# Editing a nanobody against an NYN domain-containing protein

The target is an NYN domain-containing protein from a candidate division WOR-3 bacterium.

Target sequence: MYLIDGYNLLYQFEKDLKKEEINEKRERLISLLKDYCEKRKKKGWIFFDVKSIPLALLPQKIQKSEYLKISYTKDADLAIINLLENTKDITKYTVISSDRKICDYAQRRGFKVLNSQKFKNLLIDFLKGISKIE

Starting nanobody, numbered sequentially along the chain: QVQLVESGGGSVQAGGSLRLSCAASGVTSSIIFLGWFRQAPGKQREFVAAIILLGSSTYYADSVKGRFTITRDNAKNTMYLQMDSLKPEDTAVYYCNARSFLGGTRRGDYWGQGTQVTVSS

Predicted structure:
């Protein structure tokens, strides 16, 4: 299962993302990740910090599909680290982040880490995939 | 539902330039990917260039980097491909592509009918 640092990944696509664009771009990233996880048959769990989302726009509970769970948390880094700390099977999670604290912790524990920039490139390659010409 | 209409194809001598246009209409708000693909006779369709609508990032096939430029007019839902320093190997049918999502996980994969580009040496 992927554990995804949501804003860390989103920021790889646009460093100067305006406040009024954040909600739309986040929803687009979620839609892409649902399709990616479904097609790859690999479950994901993405975490977004609440401080970057107006309270009125936050869901009251965890959103999920069959292949993707979405959490809005007070501290996405802490939420991911707590999951890793409570997991003995290091093969259960692959961490998607470029945050040094998360990556260093996960690597010291023996979890797989995939840099957000590298994962972005995998998503772009997925989007470049050609559907059959009809 | 999204409809795509390409224009601007034609014949040009090597070293010349062409500009392709792709006008998108219908339900365009859910589009994540706008791209150009090409197919030469007897070859598989290949990626040329794209804009990813999670930001404003553009991507190019290695064979066209530095020669082709993709741009978008947000107000008109129109994408352009400026093709400079054209080579005979650029001869192909060029297709506009859009990928969209409706209701989260549902996606559409939409194609134009294509426009012929012919580059003579």
């Amino acid at each position: 299962m992927y554990l995804i640092d949501g804003y860390n990944l989103l920021y790889q696509f646009e460093k100067d993302l305006k406040k009024e664009e954040i909600n739309e771009k986040r929803e687009r990233l979620i839609s892409l990740l649902k399709d990616y996880c479904e097609k790859r048959k690999k479950k994901g769990w993405i975490f977004f910090d609440v401080k970057s989302i107006p309270l009125a726009l936050l869901p009251q509970k965890i959103q999920k599909s069959e292949y993707l769970k979405i959490s809005y948390t007070k501290d996405a880094d802490l939420a991911i680290i707590n999951l890793l700390e409570n997991t003995k099977d290091i093969t259960k999670y692959t961490v998607i982040s470029s945050d040094r604290k998360i990556c260093d912790y996960a690597q010291r524990r023996g979890f797989k880490v995939l840099n957000s920039q590298k994962f972005k490139n995998l998503l772009i390659d997925f989007l470049k995939g050609i559907s059959k010409i009809e | 539902q999204v409809q795509l209409v390409e224009s601007g194809g034609g014949s040009v001598q090597a070293g010349g330039s062409l500009r392709l246009s792709c006008a998108a209409s219908g339900v365009t708000s859910s589009i994540i990917f706008l791209g150009w693909f090409r197919q030469a006779p007897g070859k598989q369709r290949e990626f040329v260039a794209a804009i990813i609508l999670l930001g404003s990032s553009t991507y190019y096939a290695d064979s066209v980097k530095g020669r082709f430029t993709i741009t978008r007019d947000n107000a008109k839902n129109t994408m352009y491909l400026q093709m400079d320093s054209l080579k005979p190997e650029d001869t192909a049918v060029y297709y506009c592509n859009a990928r969209s999502f409706l209701g989260g996980t549902r996606r559409g994969d939409y194609w134009g009918q294509g426009t012929q580009v012919t580059v003579s040496s």

All structures and binding changes here come from computational prediction, and none was measured.

## 1. Asp109→Ala

Asp109→Ala was predicted to match the starting design, so it was not kept. This CDR3 aspartate only grazed the target's Ser131, and the alanine only grazed its Glu134. With so little contact either way, the acidic side chain appeared to matter little.

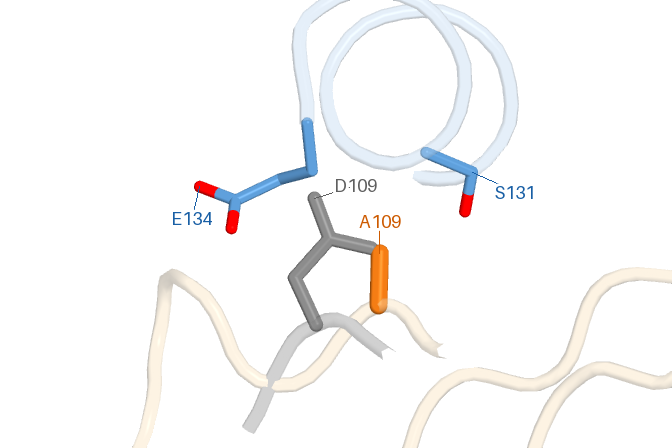
Asp109→Ala near target Ser131 and Glu134, with the old side chain gray, the new one orange and target residues blue. Only one of the repeated predictions is pictured each time, with dashes for its possible hydrogen bonds; a bond that most other predictions lack is treated as absent in the text.

## 2. Ile52→Trp

For Ile52→Trp, the predicted verdict was strongly unfavorable, and the edit was dropped. In CDR2, the isoleucine had rested against the target's Phe13 and Leu127, whereas the tryptophan variant could not be placed reliably. The patch is hydrophobic, but I suspect it had no room for an indole ring.

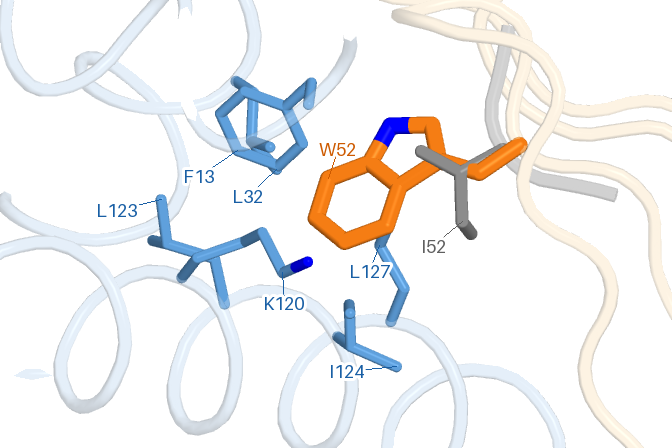
Ile52→Trp with target Phe13, Leu32, Ile124 and Leu127 among the surrounding residues.

## 3. Ile31→Val

Ile31→Val came out as a predicted gain for binding and became the best design so far. Both side chains at this CDR1 position merely brushed the target's Arg28, so the local contacts do not explain the gain. Elsewhere, the binder's Ile32, Phe101 and Trp111 picked up packing against target Leu32, Leu127 and Ile133, respectively, although its Arg107 lost a salt bridge to target Asp35. Removing one carbon may have let the nonpolar surfaces settle together.

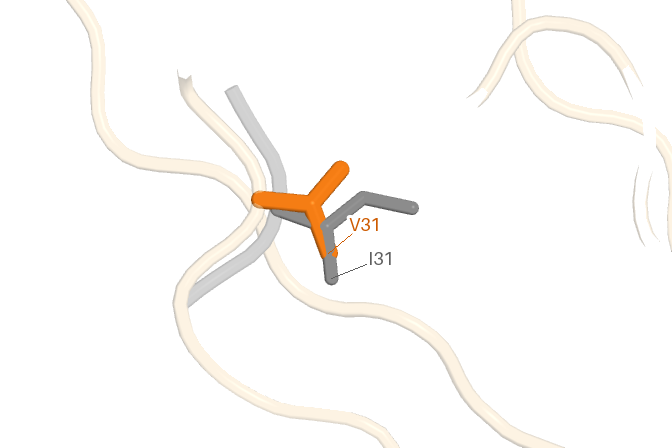
Ile31→Val, with no target residue near enough to be drawn.

## 4. Ile32→Trp

The Ile32→Trp variant was expected to bind less well than the best design so far and was set aside. The CDR1 isoleucine lay against target Arg28, Leu32 and Leu127; tryptophan kept those partners and added Ser31 and Asp35. But the pose shifted, and the binder lost the backbone hydrogen bond from its Ser29 to target Arg28, along with the packing of its Phe33 and Phe37 on target Lys128 and Ile130. The ring probably won its extra contacts by displacing its neighbors.

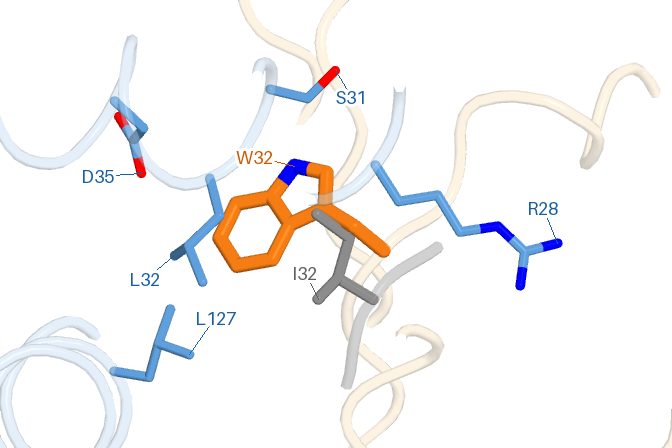
Ile32→Trp beside target Arg28, Ser31, Leu32, Asp35 and Leu127.

## 5. Ser30→Asn

Ser30→Asn stood level with the best design so far in the predictions and was not adopted. Neither residue at this CDR1 position made lasting contact with the target, so swapping one small polar group for another presumably had little to act on.

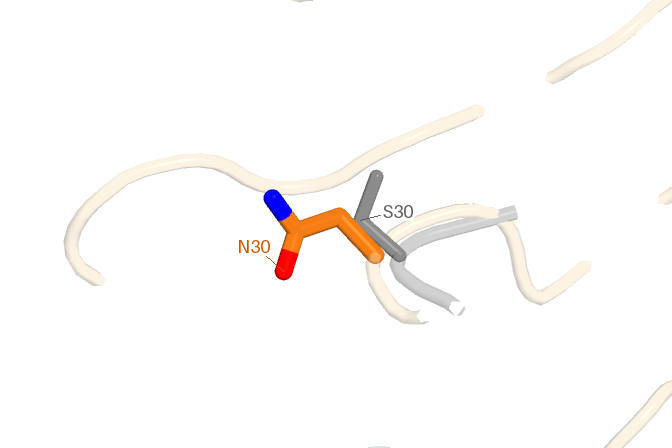
Ser30→Asn, with no target residue within drawing range.

## 6. Arg106→Phe

With Arg106→Phe, the computed verdict was unfavorable, and arginine stayed. It had made only glancing CDR3 contacts, including with target Asp35 and Lys39, and phenylalanine did no more. The binder's Arg99 also lost its hydrogen bond to the backbone of target Gly129. Perhaps the ring disturbed the loop, or gave up a useful charge near Asp35, without finding a hydrophobic surface to bury itself against.

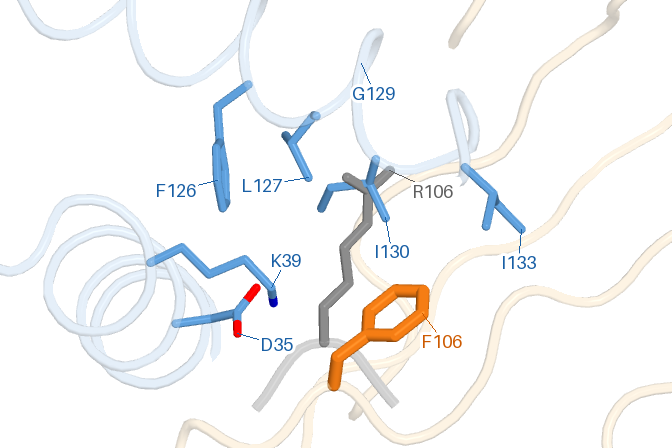
Arg106→Phe near target residues including Asp35, Lys39 and Ile130.

## 7. Leu53→Tyr

I read Leu53→Tyr as a non-event for predicted binding, and it was not carried forward. The CDR2 leucine hydrogen-bonded through its backbone to target Lys25 and Arg28; tyrosine retained only the bond to Arg28. Because this position worked mainly through its main chain, it could plausibly tolerate a different side chain.

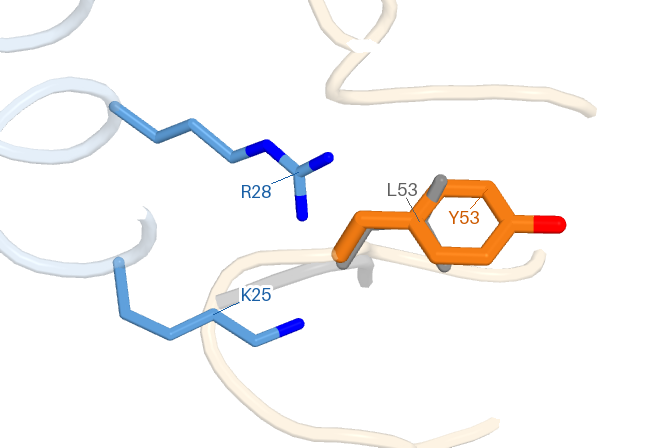
Leu53→Tyr alongside target Lys25 and Arg28.

## 8. Phe33→Trp

In the model, the Phe33→Trp variant performed worse than the best design so far and was discarded. Both rings at this CDR1 position leaned on target Leu127 and Lys128, so the larger one found no new partner. Meanwhile, the binder's Phe37, Arg99 and Trp111 lost contacts with target Ile130, the Gly129 backbone and Ile133, respectively. The added bulk may have eased the binder away from the end of that helix.

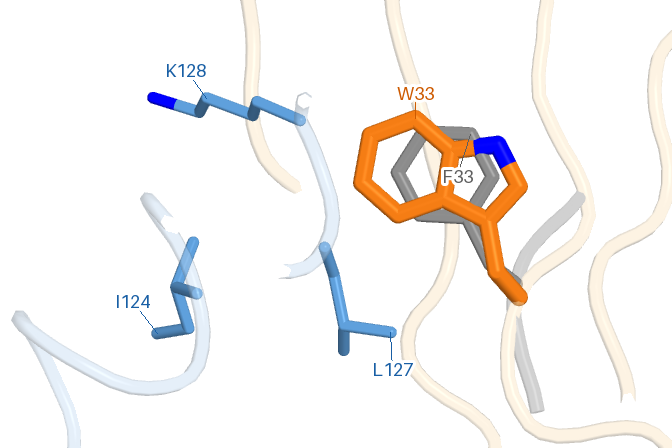
Phe33→Trp next to target Ile124, Leu127 and Lys128.

## 9. Gly55→Asn

Gly55→Asn was predicted to fall far short of the best design so far and was not kept. The CDR2 glycine lay in light contact with target Phe13, Glu14, Leu17 and Lys25. With asparagine, no dependable pose emerged, which suggests that the turn needed either the clearance or the backbone freedom of glycine.

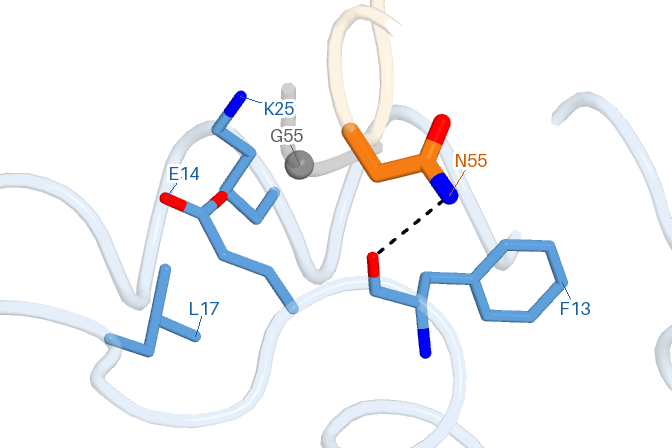
Gly55→Asn amid target Phe13, Glu14, Leu17 and Lys25.

## 10. Gly55→Arg

The predicted verdict on Gly55→Arg was strongly unfavorable, so glycine remained. Arginine might in principle have paired with the nearby target Glu14, but again the binder's placement was uncertain. That a neutral amide and a long cation both fared badly points to the presence of a side chain as the likely difficulty.

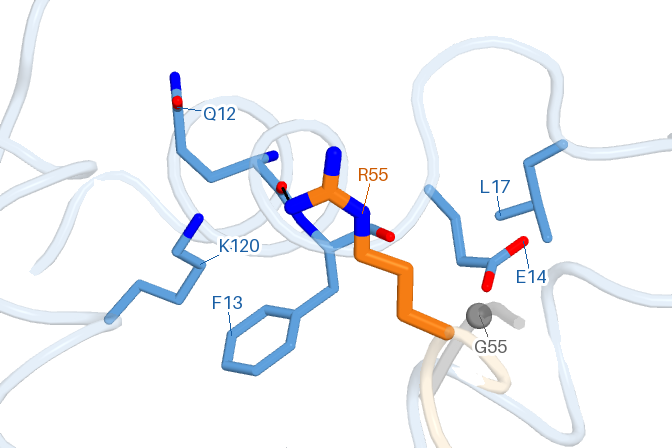
Gly55→Arg with target Gln12, Phe13, Glu14, Leu17 and Lys120.

## 11. Ser29→Asn

Ser29→Asn made essentially no difference to predicted binding and was left behind. Asparagine preserved this CDR1 position's backbone hydrogen bond to target Arg28 and added a contact with Glu24, while the binder's Trp111 slipped off target Ile133. As at binder position 53, a main-chain interaction seemed forgiving of the side chain attached.

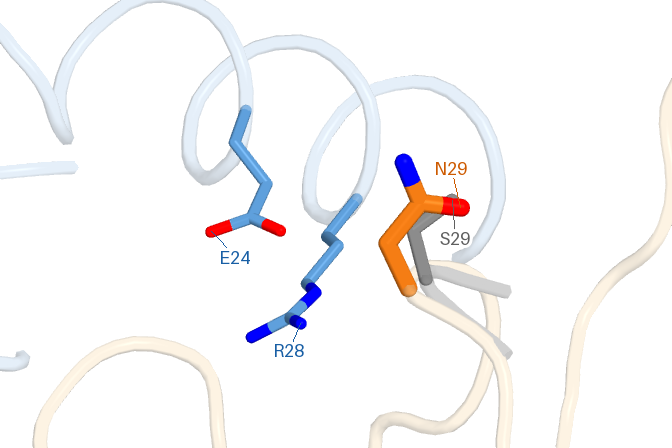
Ser29→Asn near target Glu24 and Arg28.

## 12. Ser57→Ile

The Ser57→Ile variant was predicted to outperform the best design so far and replaced it, with Val31 retained. The CDR2 serine had hydrogen-bonded to the backbone of target Phe13; isoleucine instead packed against target Ile124. Covering a nonpolar helix residue may have been worth more than that polar bond.

The pose also shifted, so the benefit need not have been purely local. The backbone hydrogen bond to target Arg28 passed from the binder's Ser29 to its Val31. Binder Phe33 traded target Lys128 for Ser131, and framework Phe47 met target Lys132.

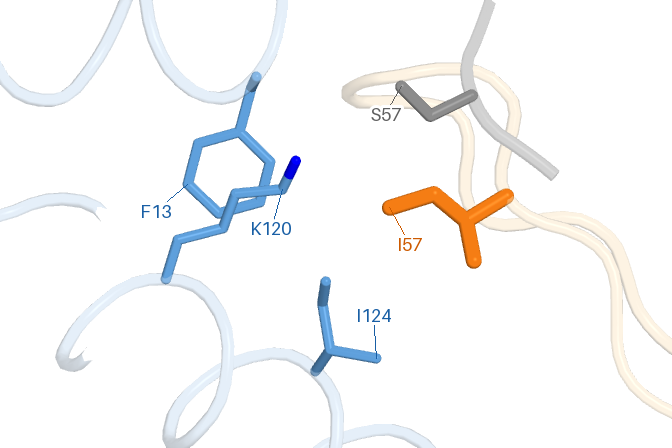
Ser57→Ile with target Phe13, Lys120 and Ile124.

## 13. Thr105→Gly

Thr105→Gly improved on the best design so far in the predictions and joined Val31 and Ile57. The CDR3 threonine had rested on target Glu38 and hydrogen-bonded to it through the backbone. Glycine made a backbone bond to target Lys39 instead, and the binder's Arg107 came to lie against that lysine.

Farther off, the binder's Arg72 no longer sat close to the like-charged target Arg28, although binder Arg99 lost a hydrogen bond to the target's Ser131 backbone. Glycine's flexibility may have allowed a more comfortable fit along the helix.

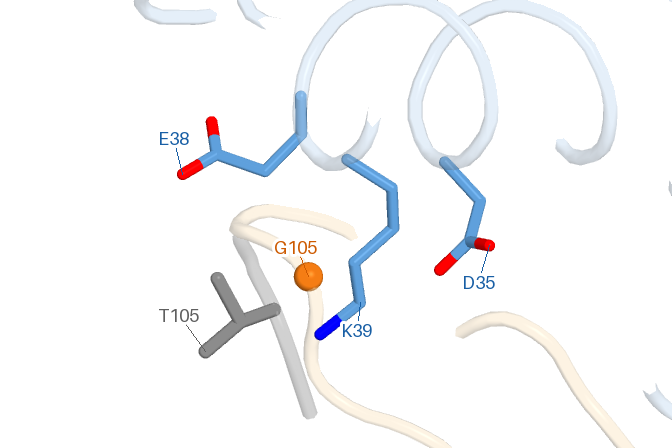
Thr105→Gly beside target Asp35, Glu38 and Lys39.

## 14. Ile52→Pro

For Ile52→Pro, the computed verdict was strongly unfavorable, and the edit was rejected. Isoleucine packed on target Leu127, which proline scarcely reached. The binder's Ile32 also lost target Leu32 and Leu127, and its Tyr59 lost a hydrogen bond to target Ser131; new contacts elsewhere did not compensate. Proline may have both underfilled the site and distorted the backbone. Together with the tryptophan result, this suggests that shape mattered here beyond hydrophobicity alone.

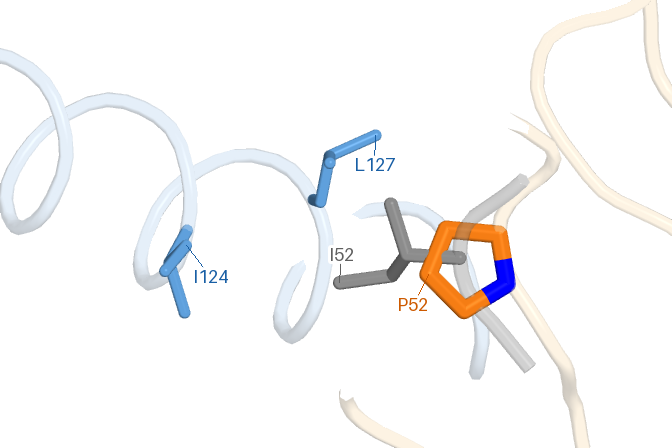
Ile52→Pro next to target Ile124 and Leu127.

## 15. Phe101→Ser

I count Phe101→Ser as a predicted loss for binding, and it was not kept. The CDR3 phenylalanine spanned two target helices, touching Ser31, Leu32 and Asp35 on one and Phe126, Leu127 and Ile130 on the other. Serine only skimmed Ser31 and Asp35, and the bond from binder Gly105 to target Lys39 disappeared. A small polar side chain probably left this largely hydrophobic groove unfilled.

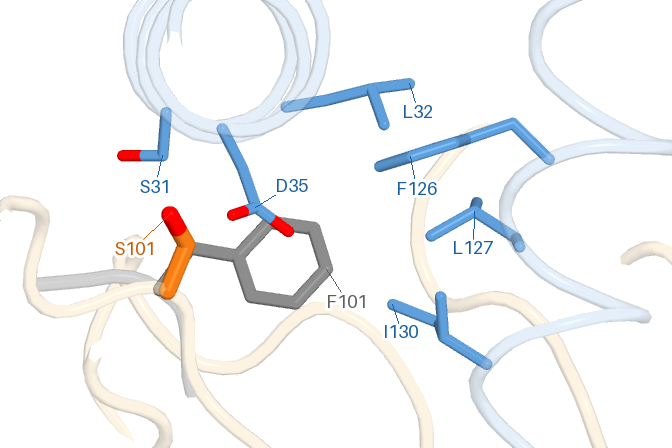
Phe101→Ser among target Ser31, Leu32, Asp35, Phe126, Leu127 and Ile130.

## The best design and what the target wants

The best design overall carried Ile31→Val/Ser57→Ile/Thr105→Gly. It was predicted to bind far better than the starting nanobody, with a confidently modelled interface.

Final sequence: QVQLVESGGGSVQAGGSLRLSCAASGVTSSVIFLGWFRQAPGKQREFVAAIILLGSITYYADSVKGRFTITRDNAKNTMYLQMDSLKPEDTAVYYCNARSFLGGGRRGDYWGQGTQVTVSS

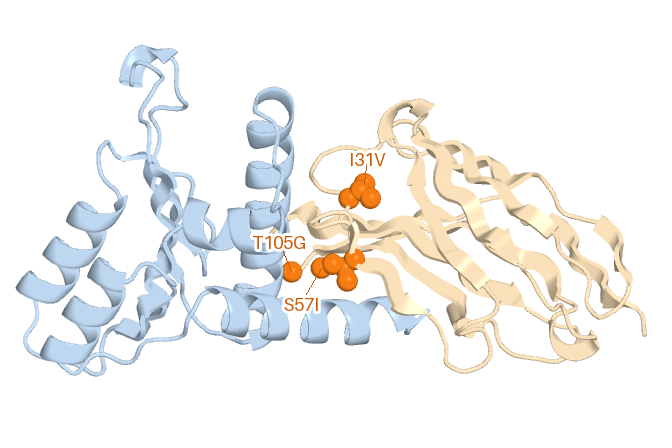
The final complex, with the target pale blue, the binder pale orange and the side chains that differ from the start as orange spheres.

The predictions favor well-fitted hydrophobic side chains around the target's Leu127, which the binder's Ile32, Phe33, Ile52 and Phe101 all touched. They also favor isoleucine at binder position 57, against target Ile124. Binder Leu54 covered target Phe13 and Leu29, though it was never varied.

Around this core, the models favor small or moderate residues whose backbones can reach the target: binder Val31 to Arg28, Gly55 to Glu14 and Gly105 to Lys39. The binder's Arg107 and Arg45 formed salt bridges with target Asp35 and Glu134, but their value was not tested directly. Binder positions 29, 30, 53 and 109 each tolerated the one alternative tried, without predicted benefit.

The predictions argue against tryptophan at binder positions 32, 33 and 52, proline at 52, replacing Gly55, shrinking Phe101 to serine, and exchanging Arg106 for phenylalanine. Overall, they favor filling the hydrophobic surface between the target's helices without crowding it, while leaving the binder's loops free to lie close.